# Shaping an antibody interface with the phosphatase SixA

The starting design is an antibody Fv that sits against the C-terminal strand of SixA, a phosphohistidine phosphatase from Cellvibrionaceae.

Target sequence: MELFVLRHGHAEAEASSDSLRPLSATGAKEIAEIYSKCSDSLANVELILVSPYVRAQQTLSTLTDLSPHLQNVPQQTTTLLVPGASSMAIIDYLYTQATECSVGSILLVSHQPLVGTLVDSLCNLDPGCYRMGTAAMASIDADVVAAGCAELRWLRHP

Starting design: VH: EVQLVESGGGLVQPGGSLRLSCAASGFTENYLRMHWVRQAPGKGLEWVAYILSDANIRSYADSVKGRFTISADTSKNTAYLQMNSLRAEDTAVYYCARRRERNRRNPRAPIGRAFAYWGQGTLVTVSS VL: DIQMTQSPSSLSASVGDRVTITCRASQSIILLLAWYQQKPGKAPKLLIYSASNLQSGVPSRFSGSRSGTDFTLTISSLQPEDFATYYCQQNFYRSRTFGQGTKVEIK

Predicted complex (target, then binder):
Amino acid sequence: MELFVLRHGHAEAEASSDSLRPLSATGAKEIAEIYSKCSDSLANVELILVSPYVRAQQTLSTLTDLSPHLQNVPQQTTTLLVPGASSMAIIDYLYTQATECSVGSILLVSHQPLVGTLVDSLCNLDPGCYRMGTAAMASIDADVVAAGCAELRWLRHP
Amino acid sequence: EVQLVESGGGLVQPGGSLRLSCAASGFTENYLRMHWVRQAPGKGLEWVAYILSDANIRSYADSVKGRFTISADTSKNTAYLQMNSLRAEDTAVYYCARRRERNRRNPRAPIGRAFAYWGQGTLVTVSS
Amino acid sequence: DIQMTQSPSSLSASVGDRVTITCRASQSIILLLAWYQQKPGKAPKLLIYSASNLQSGVPSRFSGSRSGTDFTLTISSLQPEDFATYYCQQNFYRSRTFGQGTKVEIK
């Protein structure tokens, strides 16, 4: 399986609640920049998983507005990708998609701290050996979708 | 065609320094991942160091930590191993090696992590 | 650190023999083990990756298997070109540890 882990773009600081904080203009620019660096890699994405939080949803809509291919990829909104979610829970779900649904390439749109713990867990990396800034994208090769069983292919920033 | 070519080996006195190069060609990736593996005369293979250039991730064997530094110049598709404070036990043939790229024609095929590509090696001799 | 223990250290066999080399990991590496062949004066050549997957261009007489932390390389019918030293390597930890090697000689 091929995994792409995208942290949402820069978001406004003010909203009625954290889950409603919208993507900023800076964030939209960041998404355009990361897409320009990753567009060829994303051409094979078969499924998109996205956090229900407004900034993640807007990150995805900004990305799909730029990408003819991603506009036609099935999307699932899931609480498995909210900031405080368990990396083990999303890993188990990804394993199911790979083995039972034969999905070969997935884009995840999520938040810190989850994106950092997910990449660390899958790739057996020490905390703090890299940074997931806003709109950063990690590409992961996972012949087996399980903790320690994947390899970081690249990490790119806007 | 994929190739890895090491250079920079030679004779050096204990406490001296050398810089090895590994030039990579035939890969389609625009980042560099590379391992160094060494083999002392008549001995087995020893993993030495790793770099993933885009993520600035580096790791070293305990036997070389603090003395060796791995780096990369992605514009030249070249990895480097800076070897300082060399000791007699560092005498070896030094190989660069890496795993294969994802097959774009069969993107579901397993890639593995094993070293599918090796250079022919460069000899480092540390002797008085 | 993880240790990879190969056995035997050397063996002698005749052309046509079935040859078995074992490798034990001191900790779980799941299936992430590779086997390499090395001939004198040459770089190592990948034979098997992820315990049992045959590398492209490698003859089908080579096979790999796993039982827990014990891994086996089998050559079903030894050929004259199979004289070499064989190494296992764990691919789970970033340290990529090799076994000490097994030298295969003709009787």

Binder residues are marked HC (heavy chain) or LC (light chain) and numbered sequentially along each chain; unmarked residues belong to the target. The first two HC loops cover the strand from E151 to R156, the arginine-rich third reaches E2, E46 and D141, and the LC meets G148, C149 and E151.

All structures and effects described here are computed predictions, not measurements. Each step edits the parent sequence, the best design so far.

## The loops around the C-terminal strand

Step 1 changes R to L at HC position 108 and R to V at HC position 113, which greatly hurts predicted binding. In the parent, HC R108 forms a salt bridge with E46, and HC R113 hydrogen-bonds to the backbone of G148 and A150. Hydrocarbon side chains can do neither, a plausible cause, although the variant cannot be placed reliably.

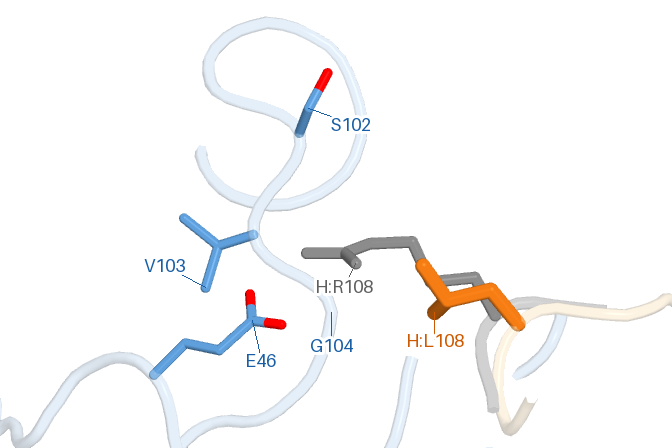
R to L at HC position 108, overlaid on the parent's pose near E46, S102 and G104, with the old side chain gray, the new one orange and target residues blue. Dashes in these pictures mark polar contacts in a single prediction; the text counts only contacts that most of the models share.

With step 2's edit, A to Y at HC position 55, modelled binding is far weaker. The alanine only grazes C129, Y130, L152 and L155. There may be no room for a ring, but the variant's pose is uncertain.

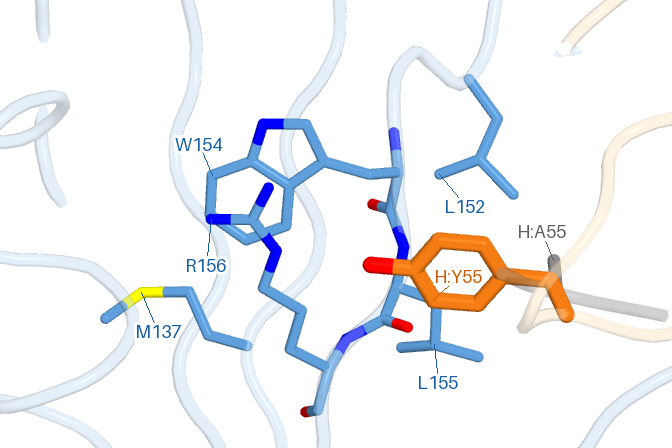
A to Y at HC position 55, overlaid on the parent's pose near L152, W154 and L155.

Step 3 pairs Y to R at HC position 31 with Y to S at LC position 93, and predicted binding is judged much worse. The parent's HC Y31 rests against R153 and W154, while LC Y93 brushes N124. Arginine beside R153 could be repelled, though no dependable structure confirms this.

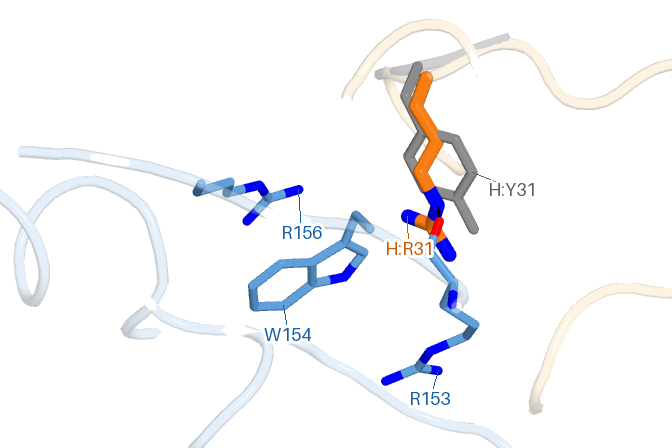
Y to R at HC position 31, with R153, W154 and R156.

Under step 4, D to N at HC position 54 and I to T at HC position 111, expected affinity drops sharply. Asparagine lacks the charge that pairs HC D54 with R156, and threonine offers less surface than the isoleucine lying against D141. Either could matter; the new arrangement is unresolved.

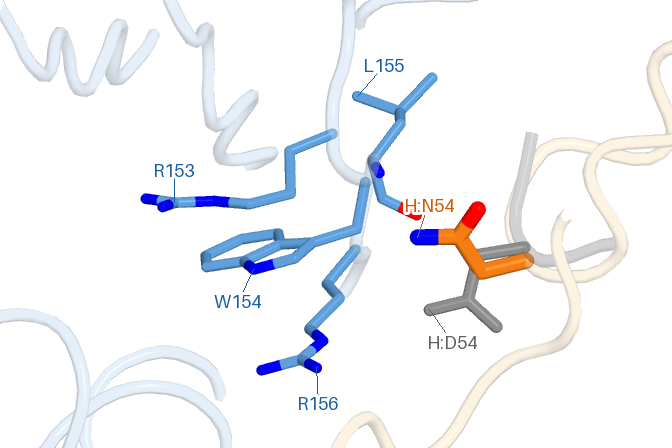
D to N at HC position 54, overlaid on the parent's pose near W154 and R156.

For step 5, L to R at HC position 52 and F to I at LC position 92, computed association is strongly disfavored. HC L52 originally lies against L152 and R153, and LC F92 covers G148. With no trustworthy pose, repulsion from R153 and loss of the flat ring are only possible explanations.

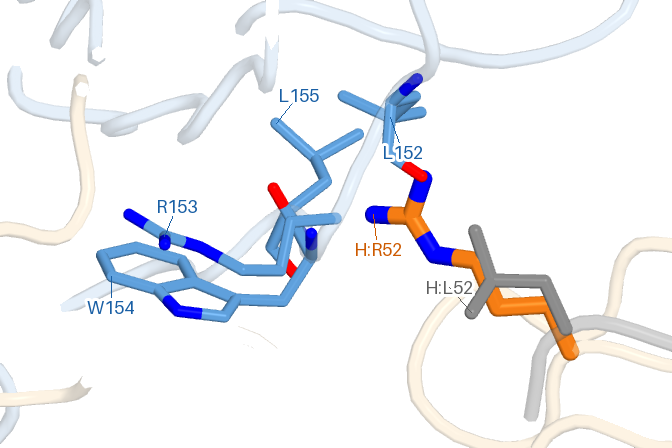
L to R at HC position 52, overlaid on the parent's pose near L152 and R153.

Step 6 changes A to K at HC position 55 and R to D at LC position 94, which badly hurts predicted binding. LC R94 makes only glancing contact with L125 and D126, and the variant's placement is unclear. Aspartate might repel D126, while lysine, like tyrosine, may overfill the alanine's space. The starting design remains the parent sequence.

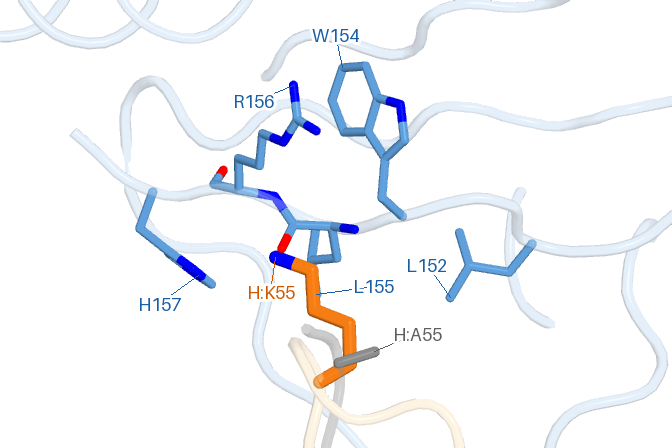
A to K at HC position 55, overlaid on the parent's pose near L152, L155 and R156.

## The L125 patch and the strand backbone

With step 7's edits, L to P at HC position 32 and I to L at HC position 57, modelled binding is stronger. HC position 32 makes no lasting contact in either form. HC L57 keeps L125 and also reaches C129 and Y130, and this broader hydrophobic contact may outweigh the lost salt bridge between HC D54 and R156. Both edits carry forward.

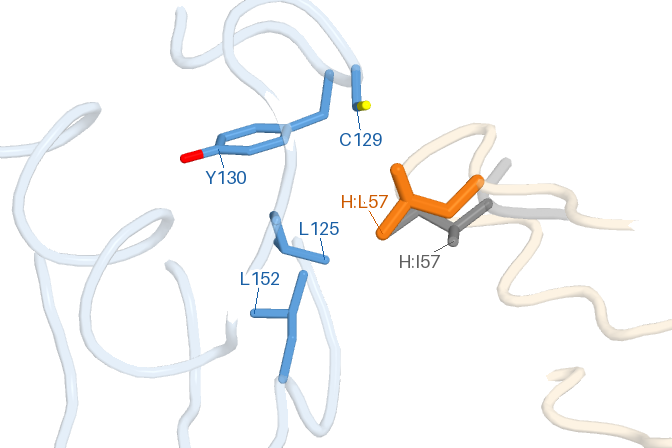
I to L at HC position 57, with L125, C129 and Y130.

Step 8 combines Y to F at HC position 31 with R to G at HC position 113, and predicted binding is judged worse. HC F31 loses the tyrosine's contact with R153. HC G113 gives up the hydrogen bonds to G148 and A150 and scarcely reaches E151. Either loss could be responsible, and neither edit is kept.

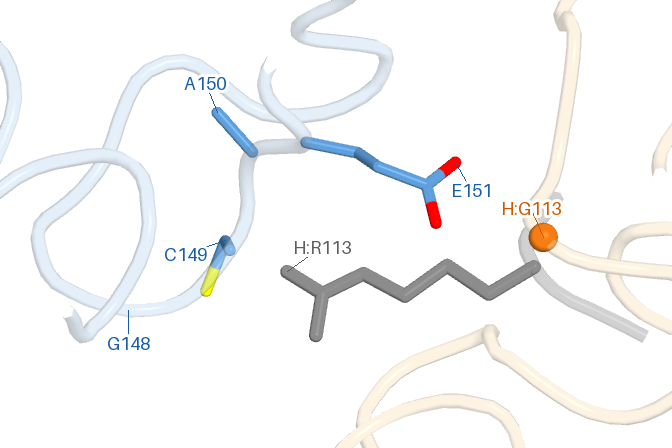
R to G at HC position 113, with G148, A150 and E151.

Under step 9, R to Q at HC position 33 and I to V at HC position 111, expected affinity rises. Glutamine preserves the hydrogen bonds to the L152 and R153 backbone, and valine keeps the contacts with D141 and D143. HC R113 gains a salt bridge with E151, perhaps because a competing positive charge is gone, and HC D54 bonds to the L155 backbone. Both edits are kept.

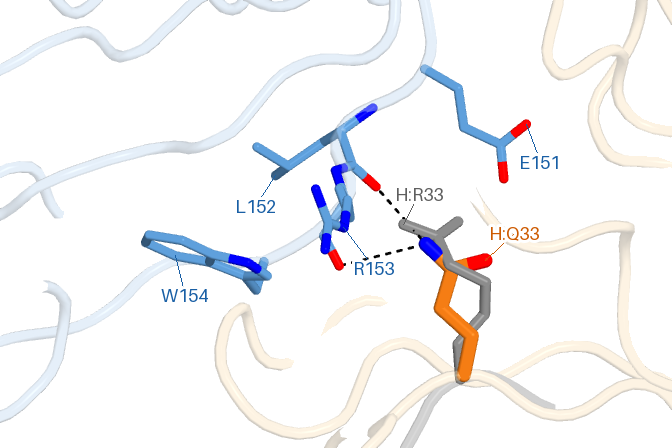
R to Q at HC position 33, with E151, L152 and R153.

For step 10, Y to G at HC position 31, computed association is favored over the parent. The ring's contact with R153 gives way to a hydrogen bond between the two backbones, while HC Q33 loses its own bond to R153. Glycine probably permits a closer approach than tyrosine, phenylalanine or arginine does. It joins the parent sequence.

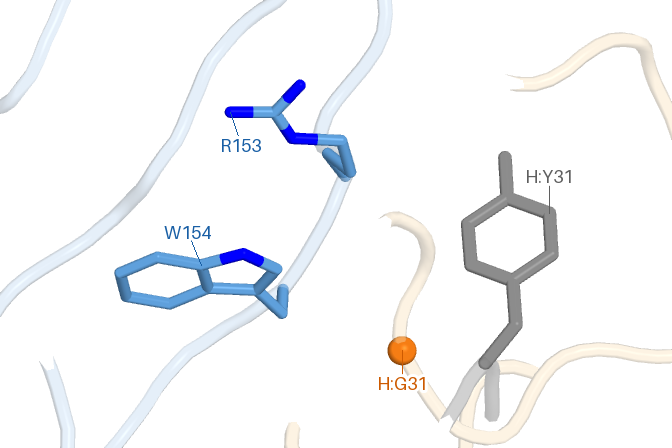
Y to G at HC position 31, with R153 and W154.

## R153 and the loop from D143 to C149

Step 11 changes N to D at HC position 30 and L to F at LC position 31, which helps predicted binding. HC position 30 trades contact with R153 for a faint touch on R156. LC F31 settles against D143 and V144, where leucine had no consistent contact, and HC R99 gains a bond to the R153 backbone but loses its bridge to D141. The ring may supply useful surface, though its effect is not isolated. Both edits carry forward.

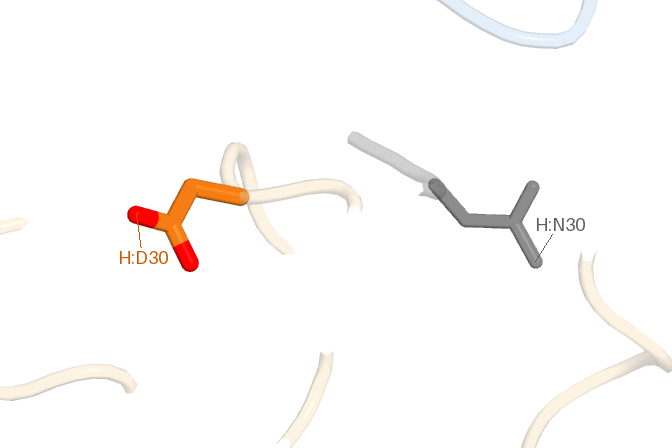
N to D at HC position 30, with the old binder overlaid on the new pose and no target residue near enough to draw.

With step 12's edits, E to L at HC position 29 and F to Y at LC position 92, modelled binding is weaker. The salt bridge from HC E29 to R153 is replaced by a backbone hydrogen bond, and LC Y92 retains G148 but loses C149. Removing R153's charge partner is a plausible cost. The parent stands.

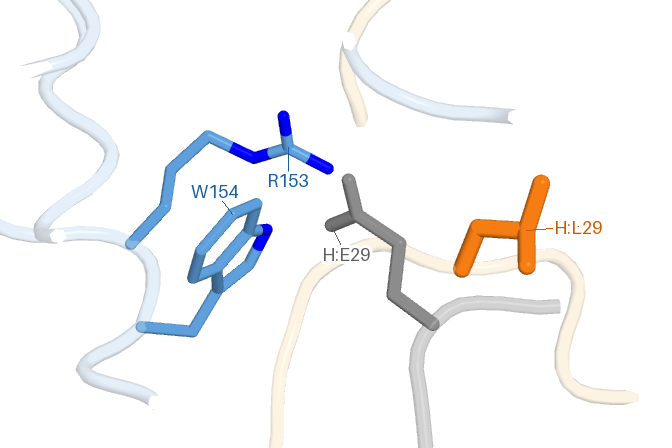
E to L at HC position 29, with R153 and W154.

## The acidic surface

Step 13 joins R to N at HC position 113 with R to Y at LC position 94, and predicted binding is judged far worse. HC N113 hydrogen-bonds to E151 but lacks the arginine's current salt bridge to D143. LC Y94 exchanges a bond to the N124 backbone for one to C123 and leans on L125. These neutral contacts apparently cannot repay the losses, and both edits are dropped.

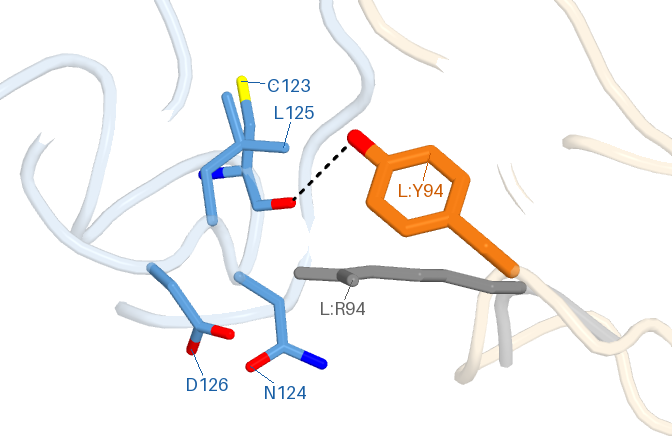
R to Y at LC position 94, with C123, N124 and L125.

Under step 14, R to P at HC position 108 and G to S at HC position 112, expected affinity falls steeply. Proline loses the links to E46 and S102, while serine merely skims D143. HC R104 and HC P107 also release N44, suggesting that this stretch of loop shifts. The parent is unchanged.

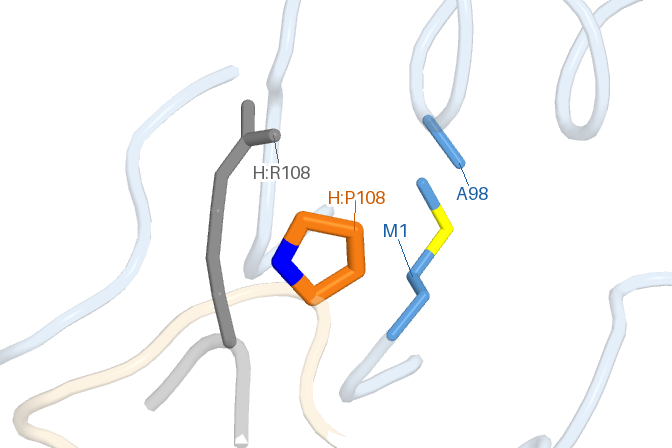
R to P at HC position 108, with the old binder overlaid on the new pose near M1 and A98.

For step 15, R to L at HC position 102 and P to M at HC position 107, computed association is disfavored. Leucine touches E2 and R153 but forfeits the salt bridges to E2 and D141. Methionine meets E2 and G104 instead of N44. Nonpolar contact seems a poor substitute for charge pairing here, and neither edit stays.

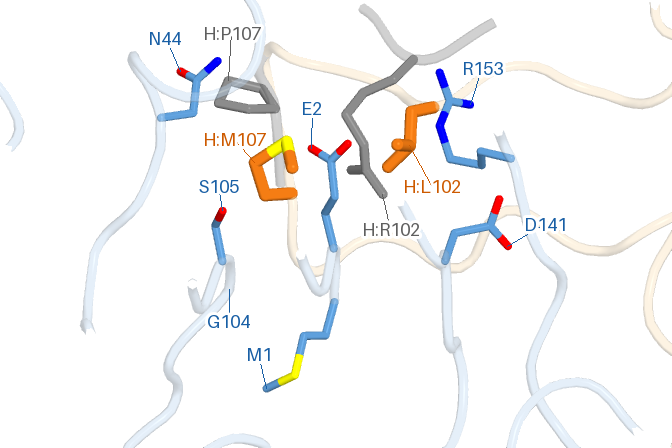
R to L at HC position 102 and P to M at HC position 107, with E2, N44, G104, D141 and R153.

Step 16 changes Y to E at HC position 50 and L to I at HC position 52, which hurts predicted binding. Where tyrosine brushed L152, glutamate puts a negative charge near E151. Isoleucine, branched closer to its backbone, largely loses leucine's hold on L152 and R153. Repulsion and poorer fit may both contribute, and the edits are discarded.

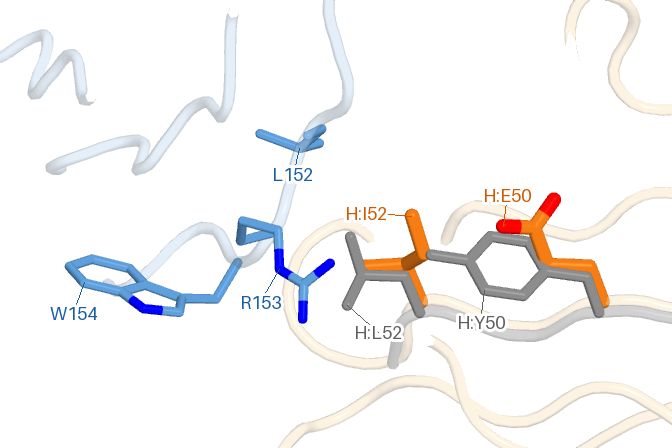
L to I at HC position 52 and Y to E at HC position 50, with L152, R153 and W154.

## The whole interface

The best design comes from step 11, carrying HC D30, G31, P32, Q33, L57 and V111, together with LC F31. Its interface is confidently modelled, and its predicted binding is far better than the starting design's.

Final design: VH: EVQLVESGGGLVQPGGSLRLSCAASGFTEDGPQMHWVRQAPGKGLEWVAYILSDANLRSYADSVKGRFTISADTSKNTAYLQMNSLRAEDTAVYYCARRRERNRRNPRAPVGRAFAYWGQGTLVTVSS VL: DIQMTQSPSSLSASVGDRVTITCRASQSIIFLLAWYQQKPGKAPKLLIYSASNLQSGVPSRFSGSRSGTDFTLTISSLQPEDFATYYCQQNFYRSRTFGQGTKVEIK

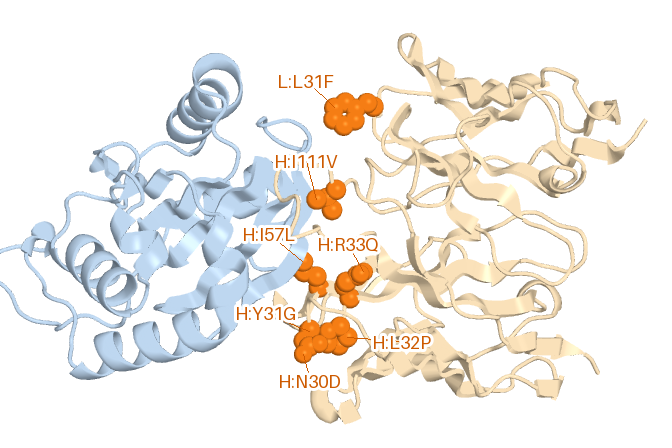
The final complex, with the target pale blue, the binder pale orange and side chains that differ from the start as orange spheres.

The predictions favor arginines facing SixA's acids: HC R102 at E2 and D141, HC R104 at E2, HC R108 at E46, HC R113 at D143, and HC R99 and LC R96 at E151. The basic R153 suits an acidic partner, HC E29, and glycine at HC position 31 is the only gain traced to a single edit.

Around these charges, they favor leucine at HC positions 52 and 57, against L152 and L125 respectively, and phenylalanine at LC positions 31 and 92, over the loop from D143 to C149. They disfavor bulk at HC position 55. On the less direct evidence of paired edits, they also disfavor replacing the arginines at HC positions 102, 108 and 113, or adding an acid beside E151.